The target is a HIT domain-containing protein from Acetobacteraceae, and the sequence used here may cover just one domain of it. The site lies mainly on its N-terminal helix and the loop that follows, and the binder is an antibody Fv. All structures and outcomes here are predictions, and none has been tested by experiment.

Target sequence: MTDVIAQRVAAARCGSNPSVIGRMKSGWLVIGQTQPLPGYCQLLADPVVPTINDLKGEARAQYLADMAAVGDALLAVTDAVRINYETWCNLAPSLHTHIVPRYASEDPEKATRPAGTVYDYDAARPFSLEQDGPFMEAMRRYLDLA

Starting Fv: VH: QVQLQESGPGLVAPSQSLSITCTVSGFSLTRYAVNWVRQPPGKGLEWLGMILFDGETYYNSALKSRLSISKDNSKSQVFLKMNSLHTDDTARYYCARTDNGGMGYWGQGTTLTVSS VL: DIVLTQSPASLSASVGETVTITCRASGNVYNYLAWYQQKQGKSPQLLVYSASSLADGVPSRFSGSGSGTQYSLKINSLQPEDFGSYYCQHAVDPPWTFGGGTKLEIK

Heavy-chain residues carry the prefix H:, light-chain residues carry L:, and target residues have no prefix. Numbering is sequential along each chain and follows no antibody scheme.

In the starting model, CDR-L1 lies along the helix at Q7 and A11, while CDR-H2 and CDR-L3 gather around C14. The loop from G15 to P18 meets both chains, and L129 sits against CDR-H3 and the light-chain framework. Each step alters the running best, initially this Fv, and is compared with it.

## Step 1: H:M50V, H:N100M and L:S50I

These replacements together have a strongly negative predicted effect. Beforehand, H:M50 rests against C14, H:N100 against L129, and L:S50 only grazes P18. The variant has no reliable pose, so its contacts cannot be read and no single replacement can be blamed. The starting Fv remains the running best.

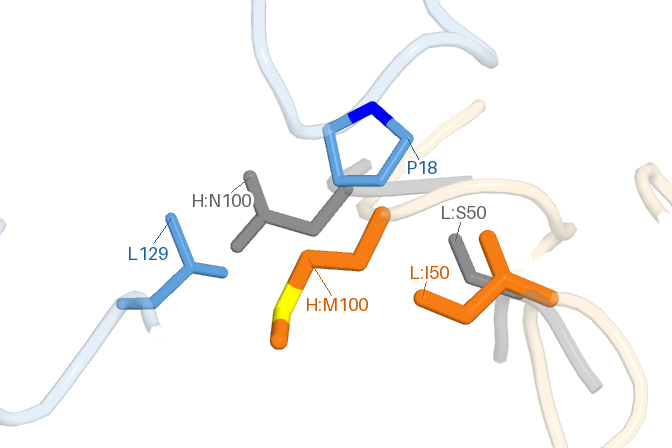
H:N100M and L:S50I near target P18 and L129, with old side chains in gray, new ones in orange and target residues in blue. Each close-up shows one of several predicted models, with close polar atoms joined by dashes; the text goes by what most predictions agree on, which may be fewer bonds.

## Step 2: H:E56Y

For H:E56Y, in CDR-H2, the predicted effect is neutral. The glutamate forms a salt bridge with R13, whereas the tyrosine only brushes that arginine, and L:W96 loses its contact with S16. The salt bridge appears dispensable, as exposed charge pairs often are. The replacement is not kept.

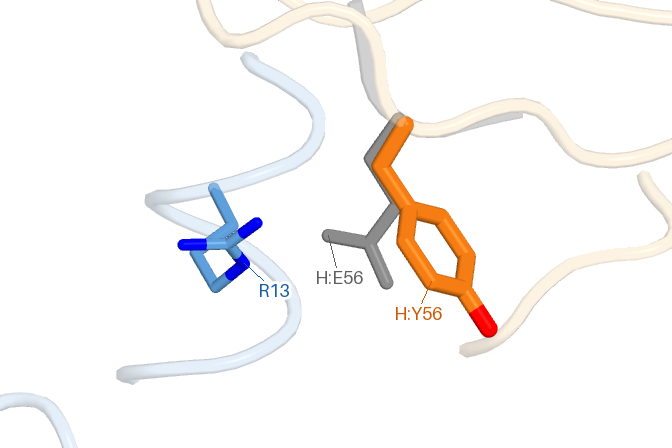
H:E56Y beside target R13.

## Step 3: L:A91V

The predicted effect of L:A91V, in CDR-L3, is positive. Alanine holds S16 through a backbone hydrogen bond. Valine preserves that bond and also packs against the serine, while H:T98 gains a contact with S16 too. The added methyl groups probably fill spare room beside the loop. This variant becomes the running best.

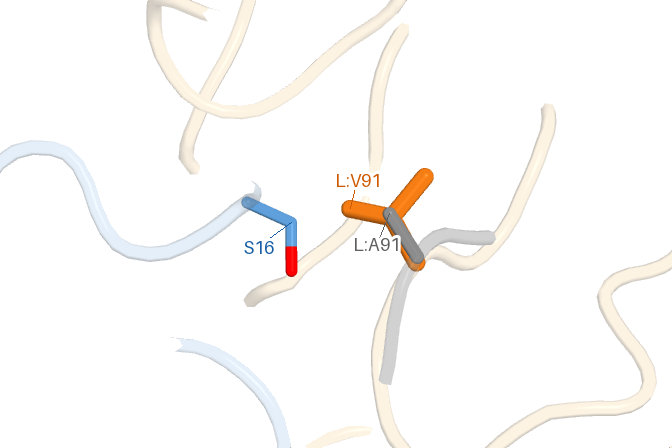
L:A91V beside target S16.

## Step 4: H:R31H

Replacing H:R31 with histidine has no appreciable predicted effect. Both side chains reach from CDR-H1 to A146, the target's last residue, which suggests that this contact does not need arginine's length or full charge. Arginine stays.

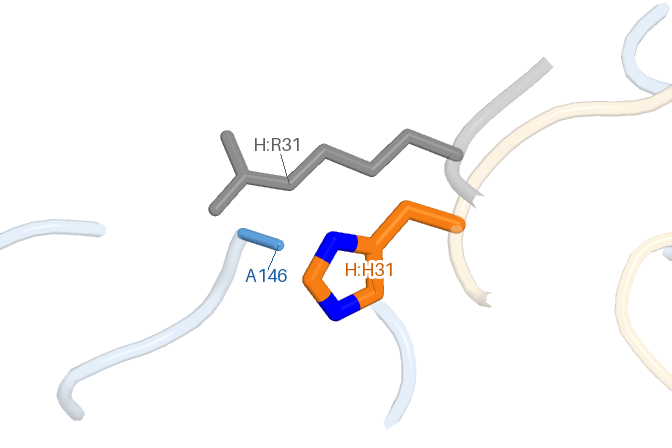
H:R31H beside target A146.

## Step 5: L:Y32L

With L:Y32L, in CDR-L1, the predicted effect is negative. In the running best, the tyrosine lies against R8, A11 and N17, spanning helix and loop. Leucine makes only glancing contact with A11, S16 and P18. Elsewhere, H:R31 leaves A146, H:F53 leaves W28, and L:D93 loses a hydrogen bond to Q7. A shorter, branched side chain seems unable to cover the surface that a flat ring does, and leucine is rejected.

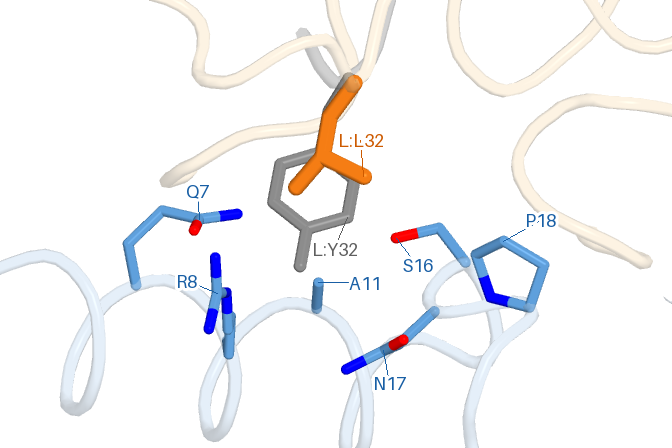
L:Y32L among target Q7, R8, A11, S16, N17 and P18.

## Step 6: H:T98V

H:T98V, in CDR-H3, is predicted to be neutral. Threonine and valine have nearly the same shape, and both sit against G15 and S16. Shape therefore seems to matter more here than the hydroxyl. The running best is unchanged.

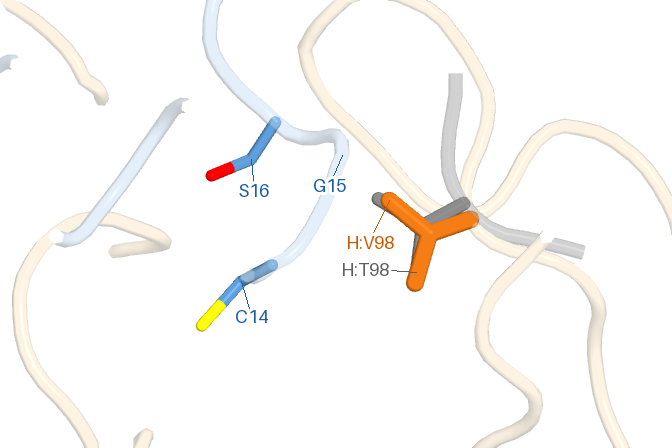
H:T98V near target C14, G15 and S16.

## Step 7: L:Y32F

L:Y32F has a positive predicted effect. Phenylalanine keeps the tyrosine's contacts with R8, A11 and N17. Around it, L:Y30 gains D3, L:D93 trades its hydrogen bond to Q7 for packing against A10, and H:L52 loses R13. Together with the leucine result, this suggests that the ring is what the position needs, although these mixed shifts do not clearly explain why removing the hydroxyl helps. The replacement joins L:A91V in the running best.

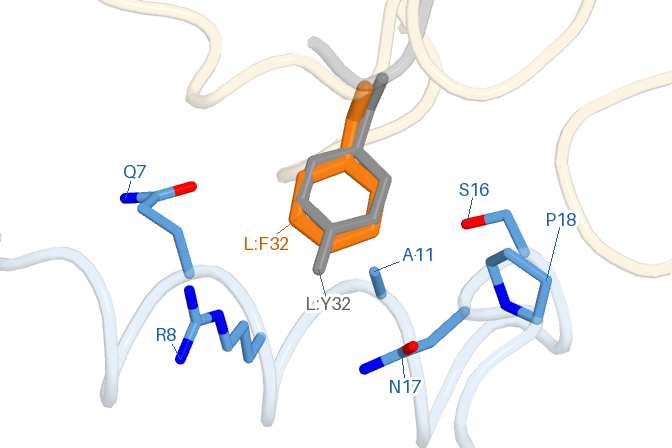
L:Y32F among target Q7, R8, A11, S16, N17 and P18.

## Step 8: H:N100V

The predicted effect of H:N100V is negligible. In the current model this CDR-H3 asparagine lies against P18, and valine touches both P18 and N17. An added contact does not necessarily make a better interface, and asparagine is retained.

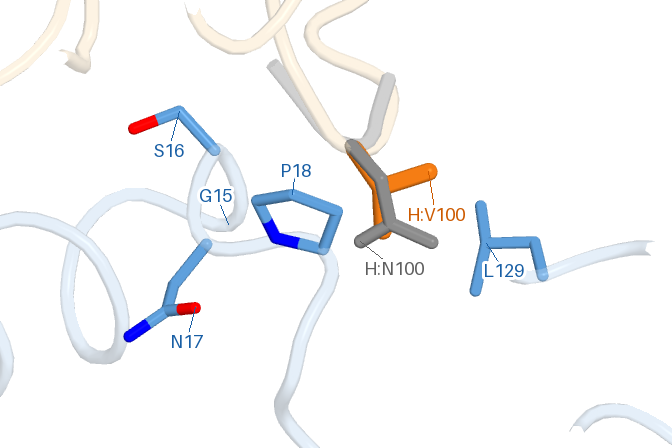
H:N100V near target G15, S16, N17, P18 and L129.

## Step 9: H:T98S, H:G101N and L:W96N

For this combination, the predicted effect is strongly negative. All the original residues meet the target loop: H:T98 sits against G15 and S16, H:G101 makes a backbone-to-backbone hydrogen bond with S16, and L:W96 covers C14 and S16. The variant cannot be placed on the target with confidence. Disturbing several neighbours of S16 at once may be the cause, but their shares cannot be separated. None is carried forward.

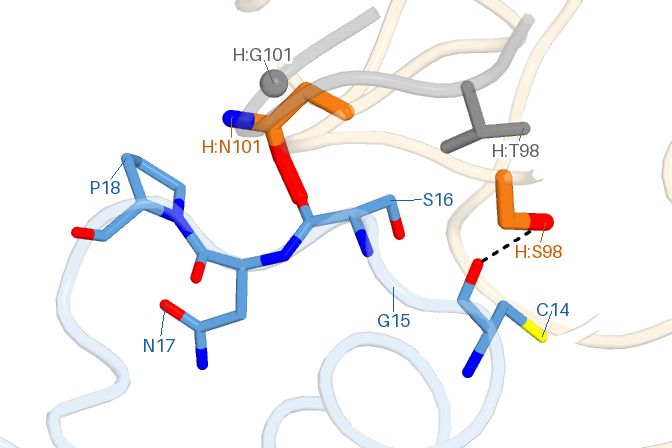
H:G101N and H:T98S along target C14, G15, S16, N17 and P18.

## Step 10: L:Y30F

Replacing L:Y30 with phenylalanine gives a negative predicted effect. This CDR-L1 tyrosine touches D3, V4 and Q7 near the start of the helix, while phenylalanine keeps only V4 and Q7. The hydroxyl may supply reach and a polar partner for D3. The same substitution that helps at L:32 thus hurts two positions away, and tyrosine stays.

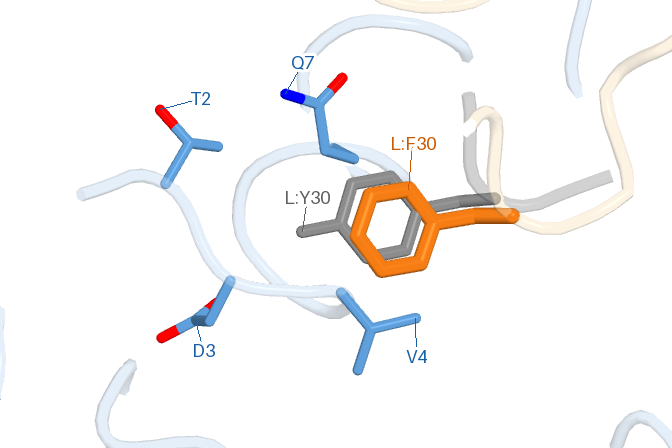
L:Y30F near target T2, D3, V4 and Q7.

## Step 11: L:W96N

On its own, L:W96N has a strongly negative predicted effect. The CDR-L3 tryptophan packs against C14 and S16, but asparagine makes no lasting contact with the target. L:Y30 also loses D3 and L:D93 loses A10, though H:L52 regains R13. A small polar amide probably leaves empty the space that the indole fills. This replacement could account for much of step 9, without clearing the other two. Tryptophan is kept.

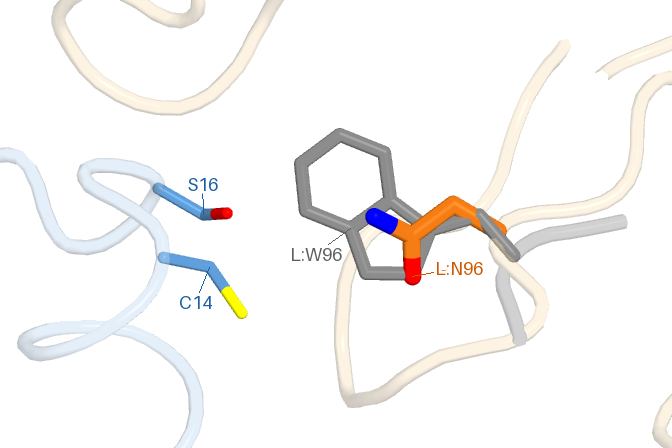
L:W96N beside target C14 and S16.

## Step 12: L:Y49T

At framework position L:49, the predicted effect of L:Y49T is strongly negative. Tyrosine lies against the nonpolar side chains of P18 and L129, and threonine holds neither, presumably because it is too short. A framework residue can evidently matter as much as one in a CDR. The replacement is discarded.

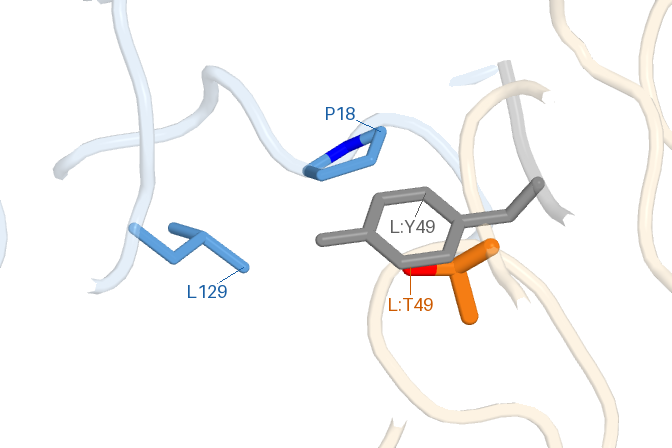
L:Y49T beside target P18 and L129.

## Step 13: H:L52Y

H:L52Y, in CDR-H2, is predicted to have a strongly negative effect. Leucine sits against C14, and with tyrosine no dependable pose emerges. The larger, rigid ring may not fit in the closely packed space around the cysteine, though there are no new contacts to confirm this. Leucine remains.

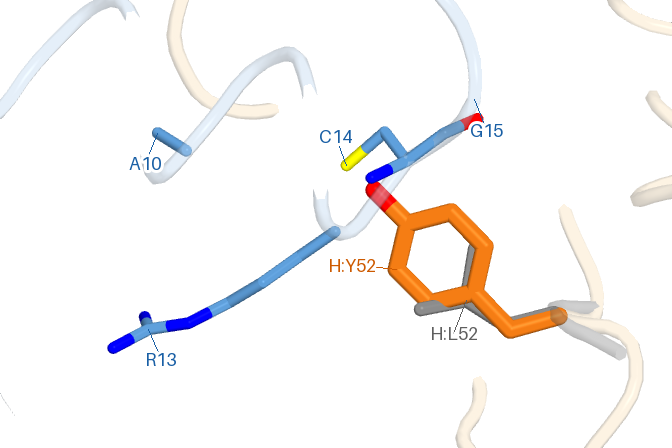
H:L52Y, with the variant laid onto the earlier design's pose, near target A10, R13, C14 and G15.

## Step 14: H:T98N

The predicted effect of H:T98N is strongly negative. Threonine fits against G15 and S16, whereas the asparagine variant yields no trustworthy pose. Since valine is tolerated here, the position seems to prefer a compact side chain branched at the beta carbon to a longer, more polar amide. The running best stands.

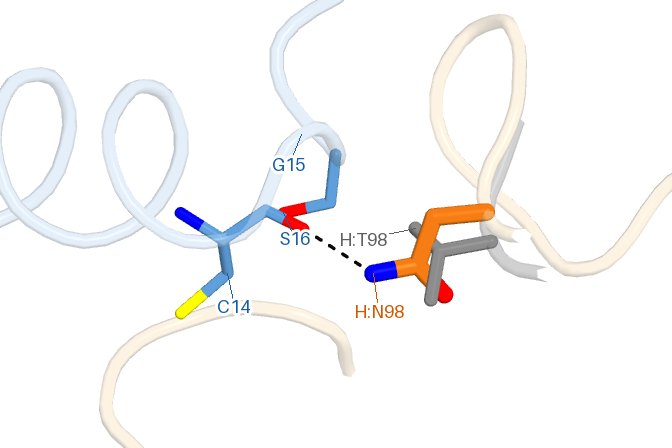
H:T98N near target C14, G15 and S16.

## Step 15: H:A33V, H:F53K and H:T98V

Together, these replacements have a positive predicted effect. In CDR-H1, H:A33 only grazes C14, while valine packs against it. H:F53 has a faint contact with R13, and lysine has no stable target contact. H:V98 keeps the threonine's contacts with G15 and S16.

Closer packing around C14 is a plausible explanation, especially as H:T98V alone is neutral in step 6. However, neither H:A33V nor H:F53K is tested alone, so the credit belongs to the set. All three enter the running best.

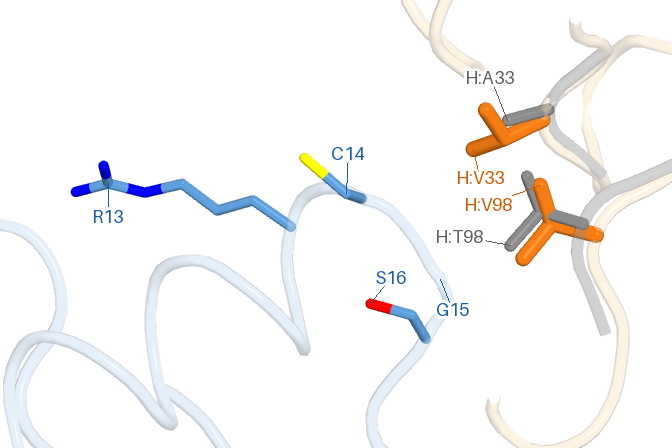
H:T98V and H:A33V near target R13, C14, G15 and S16.

## Step 16: H:G101F

For H:G101F, in CDR-H3, the predicted effect is strongly negative. Glycine now lies lightly against G15, S16 and P18. Phenylalanine packs on P18 and L129, but H:N100 loses L129 and H:V98 loses S16, even as H:N100 gains a backbone hydrogen bond with G15. The ring seems to make its contacts by displacing its neighbours, and glycine's small size or flexibility may be what lets this loop settle. Glycine is retained.

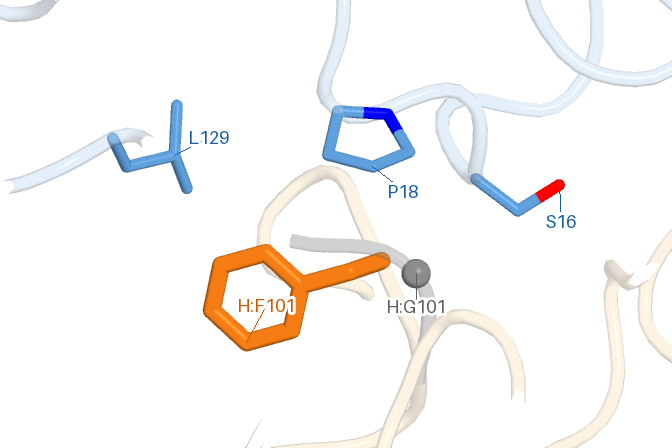
H:G101F near target S16, P18 and L129.

## What the predictions favor

The best design overall comes from step 15 and carries H:A33V, H:F53K, H:T98V, L:Y32F and L:A91V. Its interface is modelled with confidence and is predicted to be far better than the starting one.

Final Fv: VH: QVQLQESGPGLVAPSQSLSITCTVSGFSLTRYVVNWVRQPPGKGLEWLGMILKDGETYYNSALKSRLSISKDNSKSQVFLKMNSLHTDDTARYYCARVDNGGMGYWGQGTTLTVSS VL: DIVLTQSPASLSASVGETVTITCRASGNVYNFLAWYQQKQGKSPQLLVYSASSLADGVPSRFSGSGSGTQYSLKINSLQPEDFGSYYCQHVVDPPWTFGGGTKLEIK

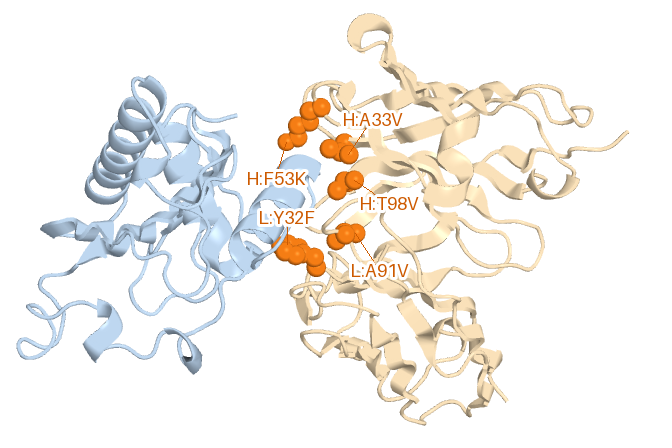
The whole final complex, with the target in pale blue, the binder in pale orange and the side chains that differ from the start as orange spheres.

The predictions favor a snug, largely nonpolar enclosure for C14, formed by H:V33, H:M50, H:L52, L:P94 and L:W96. Beside G15 and S16, they favor compact branched side chains: valine at L:91, with its backbone hydrogen bond intact, and valine or threonine at H:98. Glycine suits H:101.

Aromatic rings carry much of the rest. The models prefer phenylalanine at L:32 against R8, A11 and N17, tyrosine at L:30 against V4 and Q7, and tyrosine at L:49 against P18 and L129. The replacements tried at H:31, H:56 and H:100 on their own make little difference, even when a salt bridge to R13 is lost.

The changes to avoid, on these predictions, are trading the rings at L:32, L:49 or L:96 for smaller side chains, removing the hydroxyl at L:30, placing asparagine at H:98, and crowding H:52 or H:101 with an aromatic ring.